User: The binder here, a nanobody, covers a mostly helical surface and an adjoining loop on EthR, an HTH-type transcriptional regulator from Nocardiaceae.

The target sequence, possibly just one domain, is: MESAVRDGVDAGRSDKGELRRESILRALENLLETTTLHELNVRDISKAAGVTRSAFYFYFDNKAAAVSELSKAVDEEVAAASAIYSGGTDDPARQVGQMIGAVRDTWMRHPHLFRAMRDARSSDPGVDDLWNRGLEGFVEPVAAVIDSERESGRAPVGADSRMLALVLLESIARMGDRYWIGDQKAADVAAATQALCAVWMGSIYGRV

The starting nanobody is: EVQLVESGGGLVQAGGSLRLSCVASGIDIGDDIMAWYRQPPGNERDWVATILRSVKLYADSVKGRFTVSRDNAKNTLYLQMNSLEPEDTATYYCWDAFHGIWGQGTLVTVSS

This is the structural model for those sequences.
């Protein structure tokens, strides 16, 4: 939850507007615990938040846009986790494992939200474009590590490092949406995690 | 000149505590992803903790004992290290992901 001290300005309408916007997002998050995004309509969300449908539409174009906004804090968790490998390493297998484990744990802390985010991307091209641009933001840092590992001799020359980084990042996101959003057996969660680690190590370093 | 400077390292007995600081100059750390790494003597550098705004992530080996924080007014990143163990002996480095820069490191030695 964002702090209400952001601007320090006591424009009561501005503060009340921010509280109303946050109320809508909290109501949406609570509803997603028991109801899929497809099953919710704006009336349900507005009623739960104690606002009119007109007030909802003042802040959000549609329910998918509201999910996208709700997801920003979770996106920060993913960004922080993804950066673990980007710091570079003398022990790449351990650091890849730490990164993938942290990303998995983020998915598993927010399963209903990640499911809703997946559904929002499927139904709204603007949300999908935002997601893709966000993912692309990690390509250059990961590619830079791959290039450094090739220059040092720890990794062999191989596929274009930017395209390899994109494929690897997409693989985490895709497996997360499939195996880390609840209802999966612990063995399947672990198997997906292990497979991702193996793909990262095999594709970058040429060994398992 | 753009740099990160760590301080607060030293010799401490097992079970003790230290607080490391990383002061940035020439850049504003703002809301950058910042991290602590450590390199034990004769070993490889290892990830310790990462912070982005209120998000804090920790390596399993330090969870519950270490706390990362920042003070943007002082342009400073911190690592509070409690319940220190001899295995925590290392040179500790701070890293700014956005600017791609590392500090010079501060040595922490934990004696038994």
């Amino acid at each position: 939850m964002e702090s209400a001290v952001r601007d320090g300005v006591d424009a009561g309408r501005s503060d009340k507007g921010e509280l109303r916007r946050e109320s809508i997002l909290r109501a949406l998050e609570n509803l997603l615990e028991t109801t899929t995004l497809h099953e919710l309509n704006v009336r349900d969300i507005s009623k739960a938040a104690g606002v009119t449908r007109s007030a909802f539409y003042f802040y959000f174009d549609n329910k998918a846009a509201a999910v996208s906004e709700l997801s920003k804090a979770v996106d920060e968790e993913v960004a922080a986790a993804s950066a673990i490998y980007s710091g570079g390493t003398d022990d790449p297998a351990r650091q890849v494992g730490q990164m993938i484990g942290a990303v998995r744990d983020t998915w598993m802390r927010h399963p209903h939200l990640f499911r809703a985010m997946r559904d929002a991307r499927s139904s709204d091209p603007g949300v999908d474009d935002l997601w893709n641009r966000g993912l692309e933001g990690f390509v250059e840092p990961v590619a830079a590590v791959i290039d450094s590992e090739r220059e040092s001799g720890r990794a062999p020359v191989g596929a274009d490092s930017r395209m390899l980084a994109l494929v690897l990042l997409e693989s985490i996101a895709r497996m997360g949406d499939r195996y880390w959003i609840g209802d999966q057996k612990a063995a399947d969660v672990a198997a997906a995690t292990q497979a991702l680690c193996a793909v990262w190590m095999g594709s970058i370093y040429g060994r398992v | 000149e753009v740099q990160l400077v760590e301080s607060g390292g030293g010799l401490v007995q097992a079970g003790g505590s230290l607080r490391l600081s990383c002061v940035a100059s020439g850049i504003d750390i703002g809301d950058d992803i910042m991290a602590w790494y450590r390199q034990p003597p004769g070993n490889e550098r290892d990830w310790v903790a990462t912070i982005l705004r209120s998000v804090k992530l920790y390596a399993d080996s330090v969870k519950g004992r270490f706390t990362v924080s920042r003070d943007n007014a002082k342009n400073t990143l911190y690592l509070q290290m409690n319940s220190l163990e001899p295995e925590d002996t290392a040179t500790y480095y701070c890293w700014d992901a956005f600017h791609g820069i590392w500090g010079q490191g501060t040595l922490v030695t934990v004696s038994s």

How do they meet?

Reply: A target helix presents acidic Glu76 and Glu77, then a nonpolar stretch of Ala79, Ala80, Ala81, Ala83 and Ile84. The nanobody's CDR1 and CDR2 lie against it, while CDR3 and the framework reach toward target Ser86, Gly87 and the residues beyond. Numbering is sequential along each chain, with no antibody scheme applied. Every structure and binding verdict here comes from computation, not experiment.

User: What does R53T do in the opening round?

Reply: Predicted affinity falls sharply. Binder Arg53, in CDR2, rests against target Glu76 and forms a salt bridge with it. Threonine is short and neutral, so losing that pairing is the likely cause, though the variant has no reliable pose to inspect.

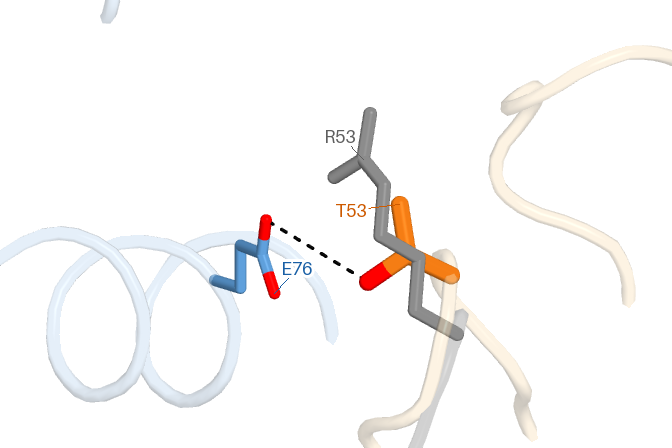
R53T near target Glu76, with the old side chain gray, the new one orange and target residues blue. Each close-up shows one of several predicted models, with close polar atoms joined by dashes; the text follows the consensus of the predictions, so the two can differ.

User: What about V55Y with L57V?

Reply: This pair is predicted to bind much more weakly than the start. In CDR2, Val55 touches target Glu76 and Glu77, and Leu57 covers target Ala80 and Ala81. Tyrosine adds bulk and valine shortens the reach, but with no dependable model, neither can be singled out.

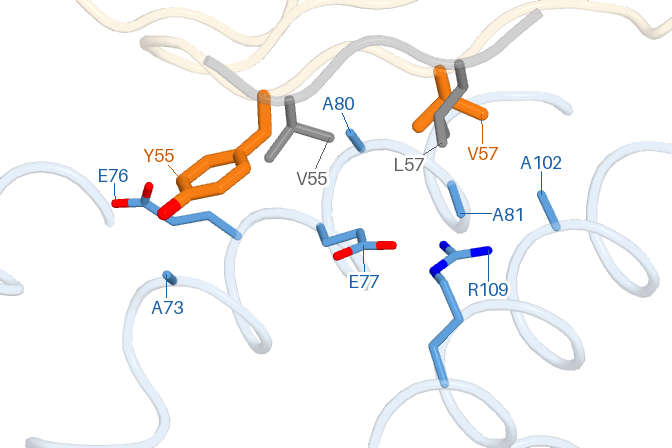
V55Y and L57V with target Glu76, Glu77, Ala80 and Ala81.

User: And T50R with A59V?

Reply: Predicted affinity drops steeply, and the pose becomes uncertain. Both sit in CDR2, where Thr50 lies against target Ala80 and Ala59 only grazes target Gln98. A long, charged arginine seems ill suited to an alanine surface, though the valine may contribute.

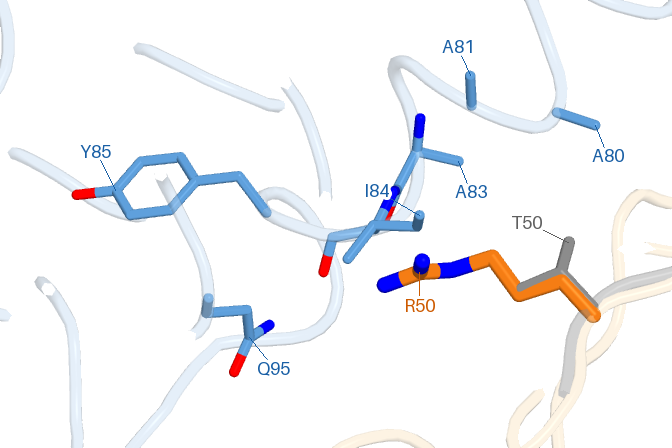
T50R laid onto the earlier pose, near target Ala80, Ala83 and Ile84.

User: How does I33L fare?

Reply: It is predicted to bind more weakly. Ile33, in CDR1, sits on target Ala79 and Ala83, while the leucine variant cannot be placed with confidence. Leucine has the same size but branches farther from the backbone, which suggests that shape matters here.

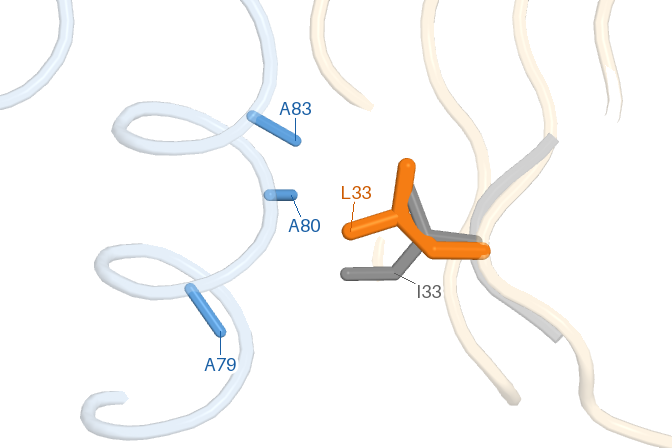
I33L beside target Ala79, Ala80 and Ala83.

User: What happens with T50F and A59Q?

Reply: There is a large fall in predicted affinity. The phenyl ring may not fit where binder Thr50 meets target Ala80, and glutamine lengthens the side chain near target Gln98. No trustworthy pose emerges to separate their effects.

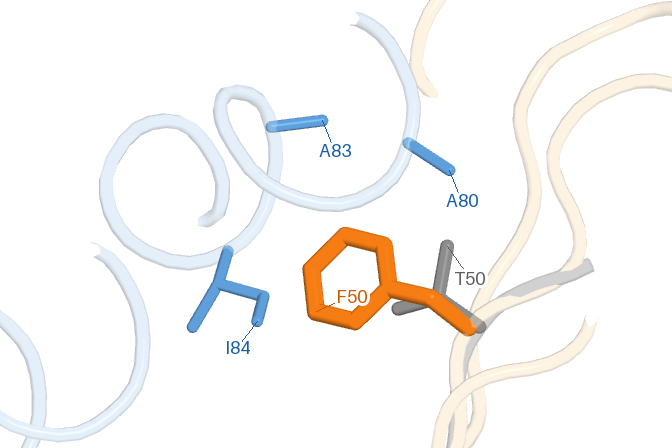
T50F laid onto the earlier pose, near target Ala80, Ala83 and Ile84.

User: Next is L52T.

Reply: Predicted affinity falls. Leu52, in CDR2, leans on target Glu76. Threonine hydrogen bonds to that glutamate and touches target Ala80, and binder Ser54 also gains hydrogen bonds to Glu76. These gains don't explain the result; perhaps they fail to repay the loss of leucine's nonpolar surface.

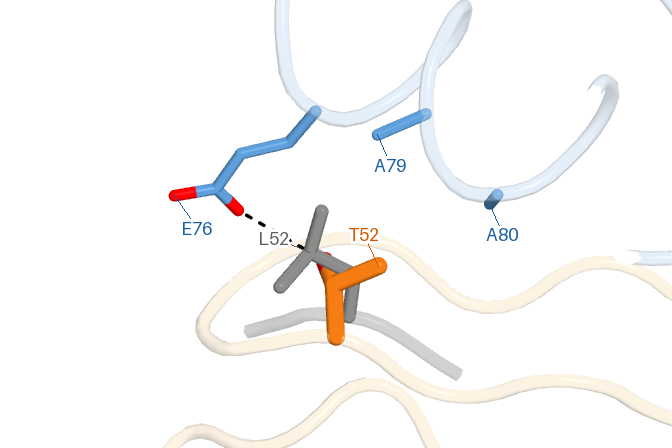
L52T with target Glu76, Ala79 and Ala80.

User: What does I33F give?

Reply: It is predicted to bind far more weakly, with no settled pose. Target Ala79 and Ala83 offer a shallow surface that accommodates isoleucine, and a rigid ring could hold the binder away from it.

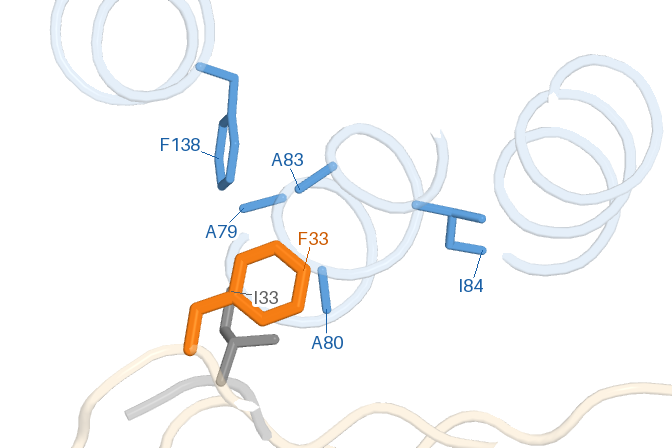
I33F near target Ala79, Ala83 and Phe138.

User: And T50Y together with V55I?

Reply: Predicted affinity is much lower. Tyrosine puts a large ring where binder Thr50 meets target Ala80, and isoleucine enlarges the side chain over target Glu76 and Glu77. Crowding is plausible, but the model is too uncertain to locate it.

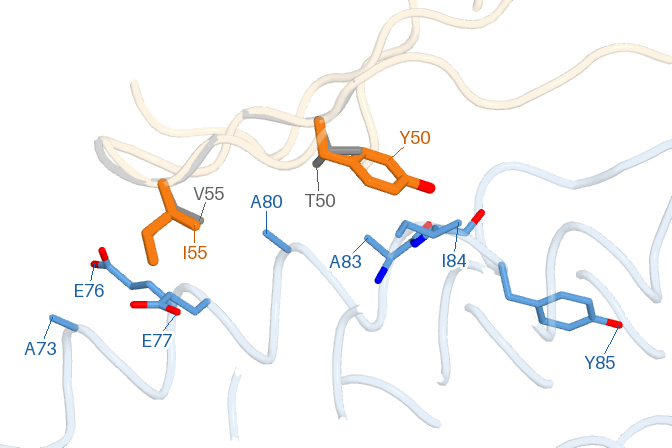
T50Y and V55I laid onto the earlier pose, near target Glu76, Glu77 and Ala80.

User: How about I33V?

Reply: The variant is predicted to bind more weakly. Valine keeps the contact with target Ala83 but no longer reaches Ala79, and a new hydrogen bond from binder Tyr37 to target Gln95 apparently does not compensate. Alongside leucine and phenylalanine, this suggests that both the length and the shape of isoleucine count.

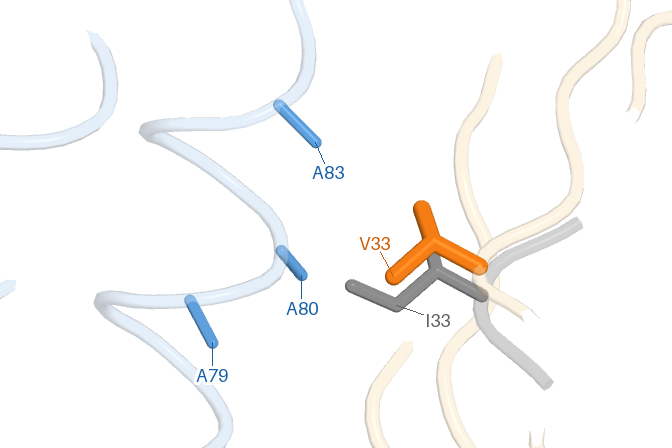
I33V beside target Ala79, Ala80 and Ala83.

User: What comes of S54K with A97N?

Reply: Predicted affinity rises, making this the best design so far, and both edits carry forward. In CDR2, neither Ser54 nor Lys54 holds a steady target contact. In CDR3, Ala97 has none either, while Asn97 just brushes target Ala83 and Ser86. Lysine might complement the acidic surface from a distance, but the contacts explain little, and neither edit is tested alone.

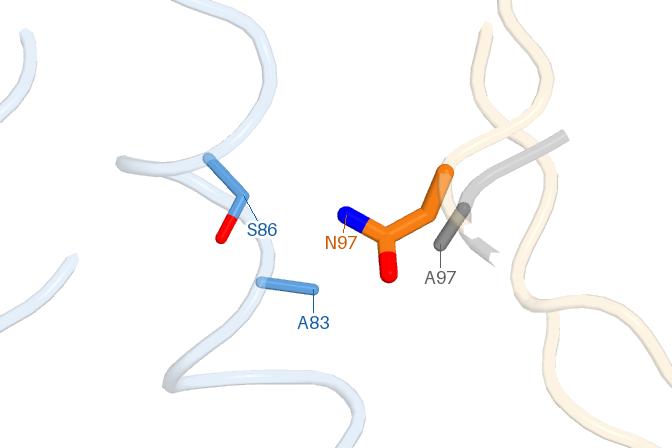
A97N near target Ala83 and Ser86.

User: On that design, what do R53P and W95F do?

Reply: Together they are predicted to bind much more weakly, and no reliable pose remains. Proline cannot replace binder Arg53's salt bridge to target Glu76, and it constrains the backbone. Phenylalanine shrinks the CDR3 ring that lies on target Ser86 and Gly87. Either could be costly.

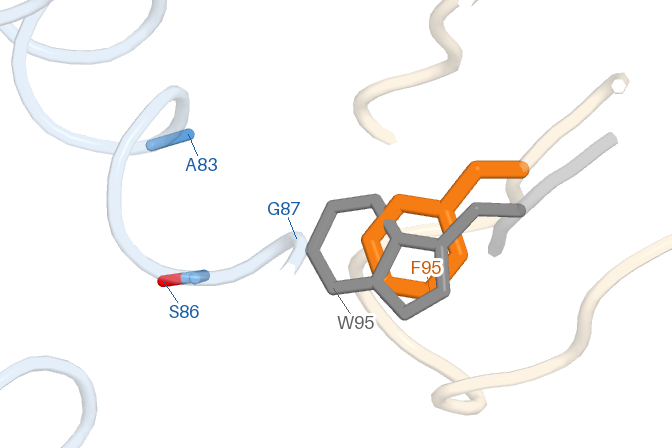
W95F beside target Ala83, Ser86 and Gly87.

User: What about T50M by itself?

Reply: Predicted affinity falls a long way, leaving the binder's placement unclear. Methionine is flexible and nonpolar, yet it seems unable to replace threonine against target Ala80. As a lone edit, it shows that position 50 is sensitive in its own right.

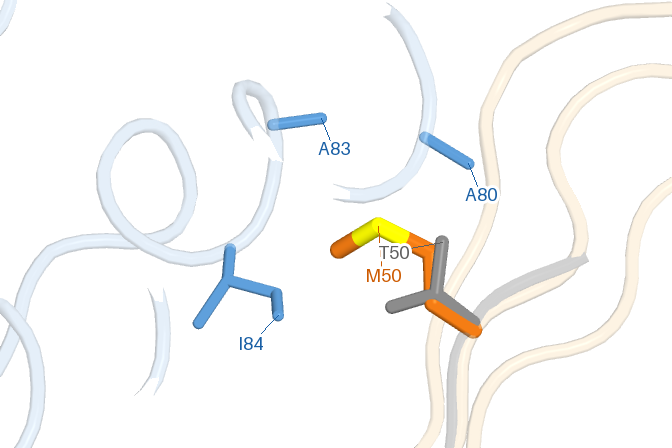
T50M laid onto the earlier pose, near target Ala80, Ala83 and Ile84.

User: And V55R with N97F?

Reply: These are predicted to bind more weakly than the best design so far. Binder Arg55 still touches target Glu76 and Glu77, and adds packing and a backbone hydrogen bond at target Ala73. Binder Phe97 settles on target Ala83, Phe138 and Pro141, and binder Ile33 and Tyr37 gain contacts too.

However, the framework loses Glu44's packing on target Asp91, Arg45's backbone hydrogen bond to target Thr89 and Asp46's packing on target Arg94. Gains at one end may be pulling the other end loose.

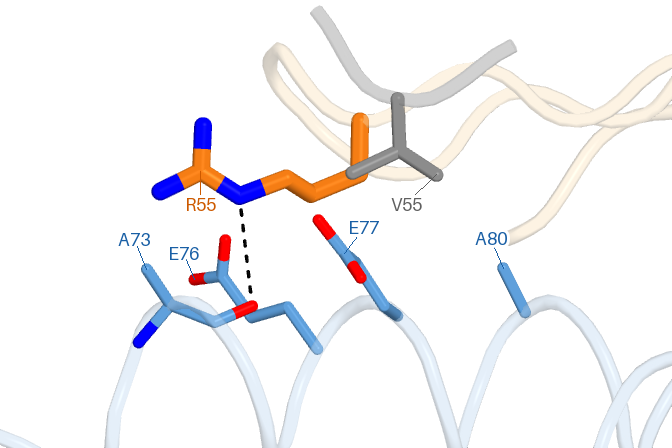
V55R with target Ala73, Glu76 and Glu77.

User: What does T50S do?

Reply: Predicted affinity drops greatly. Serine lacks threonine's methyl group, loses the contact with target Ala80 and only skims target Ile84. Binder Glu44 also comes close to target Asp91, a like charge. With larger replacements also faring poorly, threonine appears to fill a closely sized space.

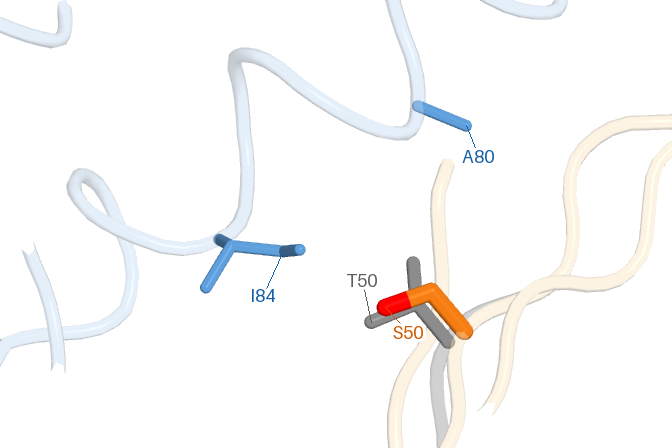
T50S near target Ala80 and Ile84.

User: How does V55R do with W95T?

Reply: That combination is predicted to bind far more weakly, with no credible pose. Arginine replaces the valine over target Glu76 and Glu77, and threonine removes the broad ring covering target Ser86 and Gly87. The other Arg55 variant keeps a pose, so suspicion falls on W95T, although that variant also carries Phe97.

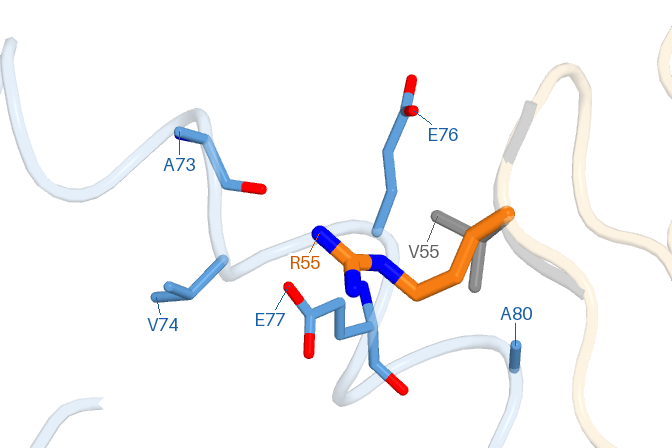
V55R laid onto the earlier pose, near target Ala73, Glu76 and Glu77.

User: What about L52F with V55E?

Reply: Predicted affinity falls heavily, and the pose is unresolved. Phenylalanine enlarges the side chain on target Glu76, while glutamate brings a negative charge beside both Glu76 and Glu77. Repulsion is a reasonable guess, but the edits are not separated.

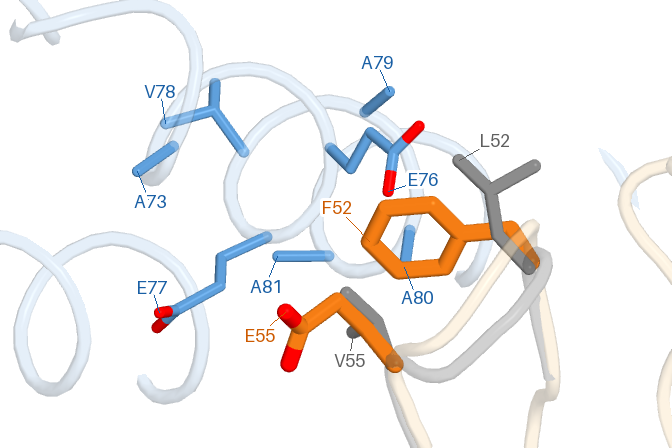
V55E and L52F laid onto the earlier pose, near target Glu76, Glu77 and Ala80.

User: And L52Y with R53K?

Reply: This variant is predicted to bind more tightly and becomes the best design so far, keeping both edits. Binder Tyr52 retains leucine's contact with target Glu76 and extends over Ala79 and Ala80. Binder Lys53 preserves the packing and salt bridge at Glu76. Broader coverage with the charge pairing intact may explain the gain, though the credit belongs to the pair.

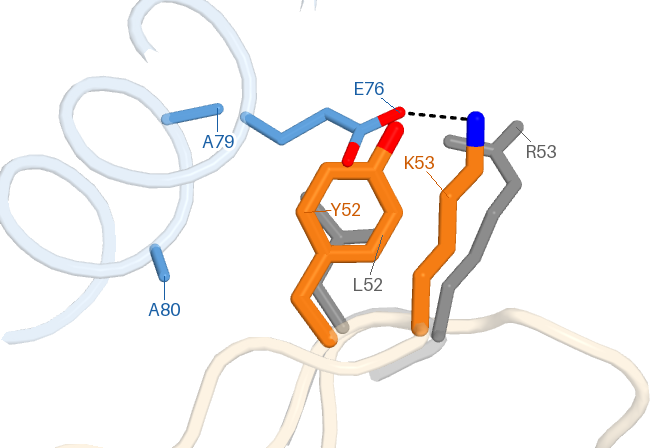
L52Y and R53K with target Glu76, Ala79 and Ala80.

User: What does G100K add to that?

Reply: Predicted affinity rises again, so the edit stays. Gly100, in CDR3, has no steady target contact, and lysine only brushes target Ser86. So faint a contact hardly explains the gain; added positive charge or a less flexible loop might contribute.

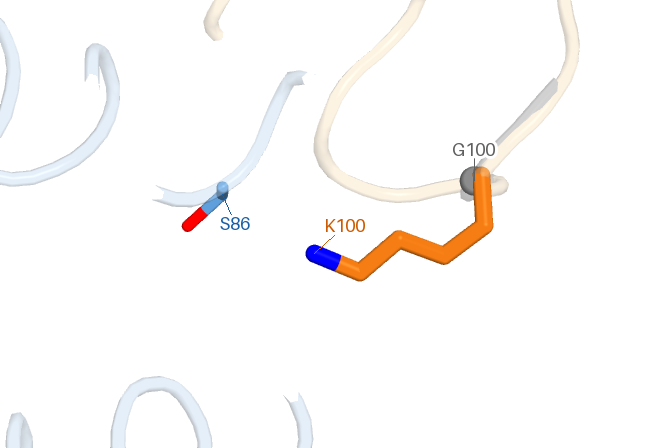
G100K near target Ser86.

User: Which design comes out best overall?

Reply: The one carrying L52Y, R53K, S54K, A97N and G100K. It has a confidently modelled interface and is predicted to bind much more tightly than the start.

Its sequence is: EVQLVESGGGLVQAGGSLRLSCVASGIDIGDDIMAWYRQPPGNERDWVATIYKKVKLYADSVKGRFTVSRDNAKNTLYLQMNSLEPEDTATYYCWDNFHKIWGQGTLVTVSS

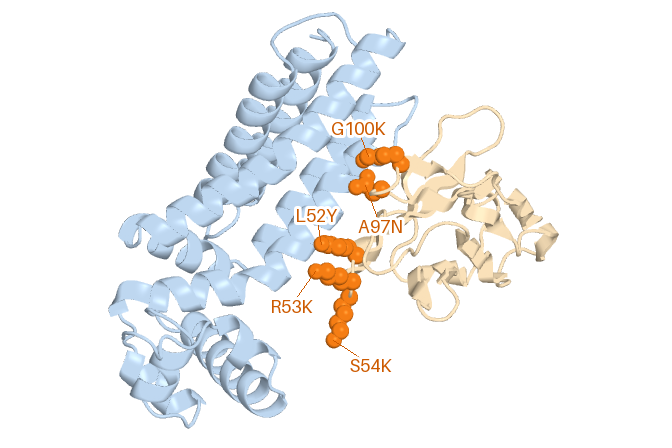
The whole final complex, with the target pale blue, the binder pale orange and side chains that differ from the start as orange spheres.

User: So what does this target want from a binder?

Reply: The predictions favor closely fitted side chains over the target's alanines: binder Ile33 on Ala79 and Ala83, Thr50 on Ala80, and Leu57 on Ala80 and Ala81. At the acidic end, they favor a positive residue at binder position 53 paired with target Glu76, flanked by Tyr52 and a compact Val55. Lys54, Asn97 and Lys100 accompany predicted gains with little direct contact.

The rest of the modelled interface relies on aromatic and polar side chains. Binder Trp95 and Trp102 cover target Gly87, Trp47 lies on target Ile84 and Gln98, Tyr37 hydrogen bonds to the backbone of target Ile84, and Asp46 forms a salt bridge with target Arg94. Of these, only Trp95 is edited, so the others' importance is inferred from contacts.

The predictions argue against resizing or reshaping binder positions 33 and 50, or removing the positive charge at 53. Less firmly, since the evidence comes from paired edits, they discourage replacing Val55, shrinking Trp95, and adding contacts at one end while the framework loses them at the other.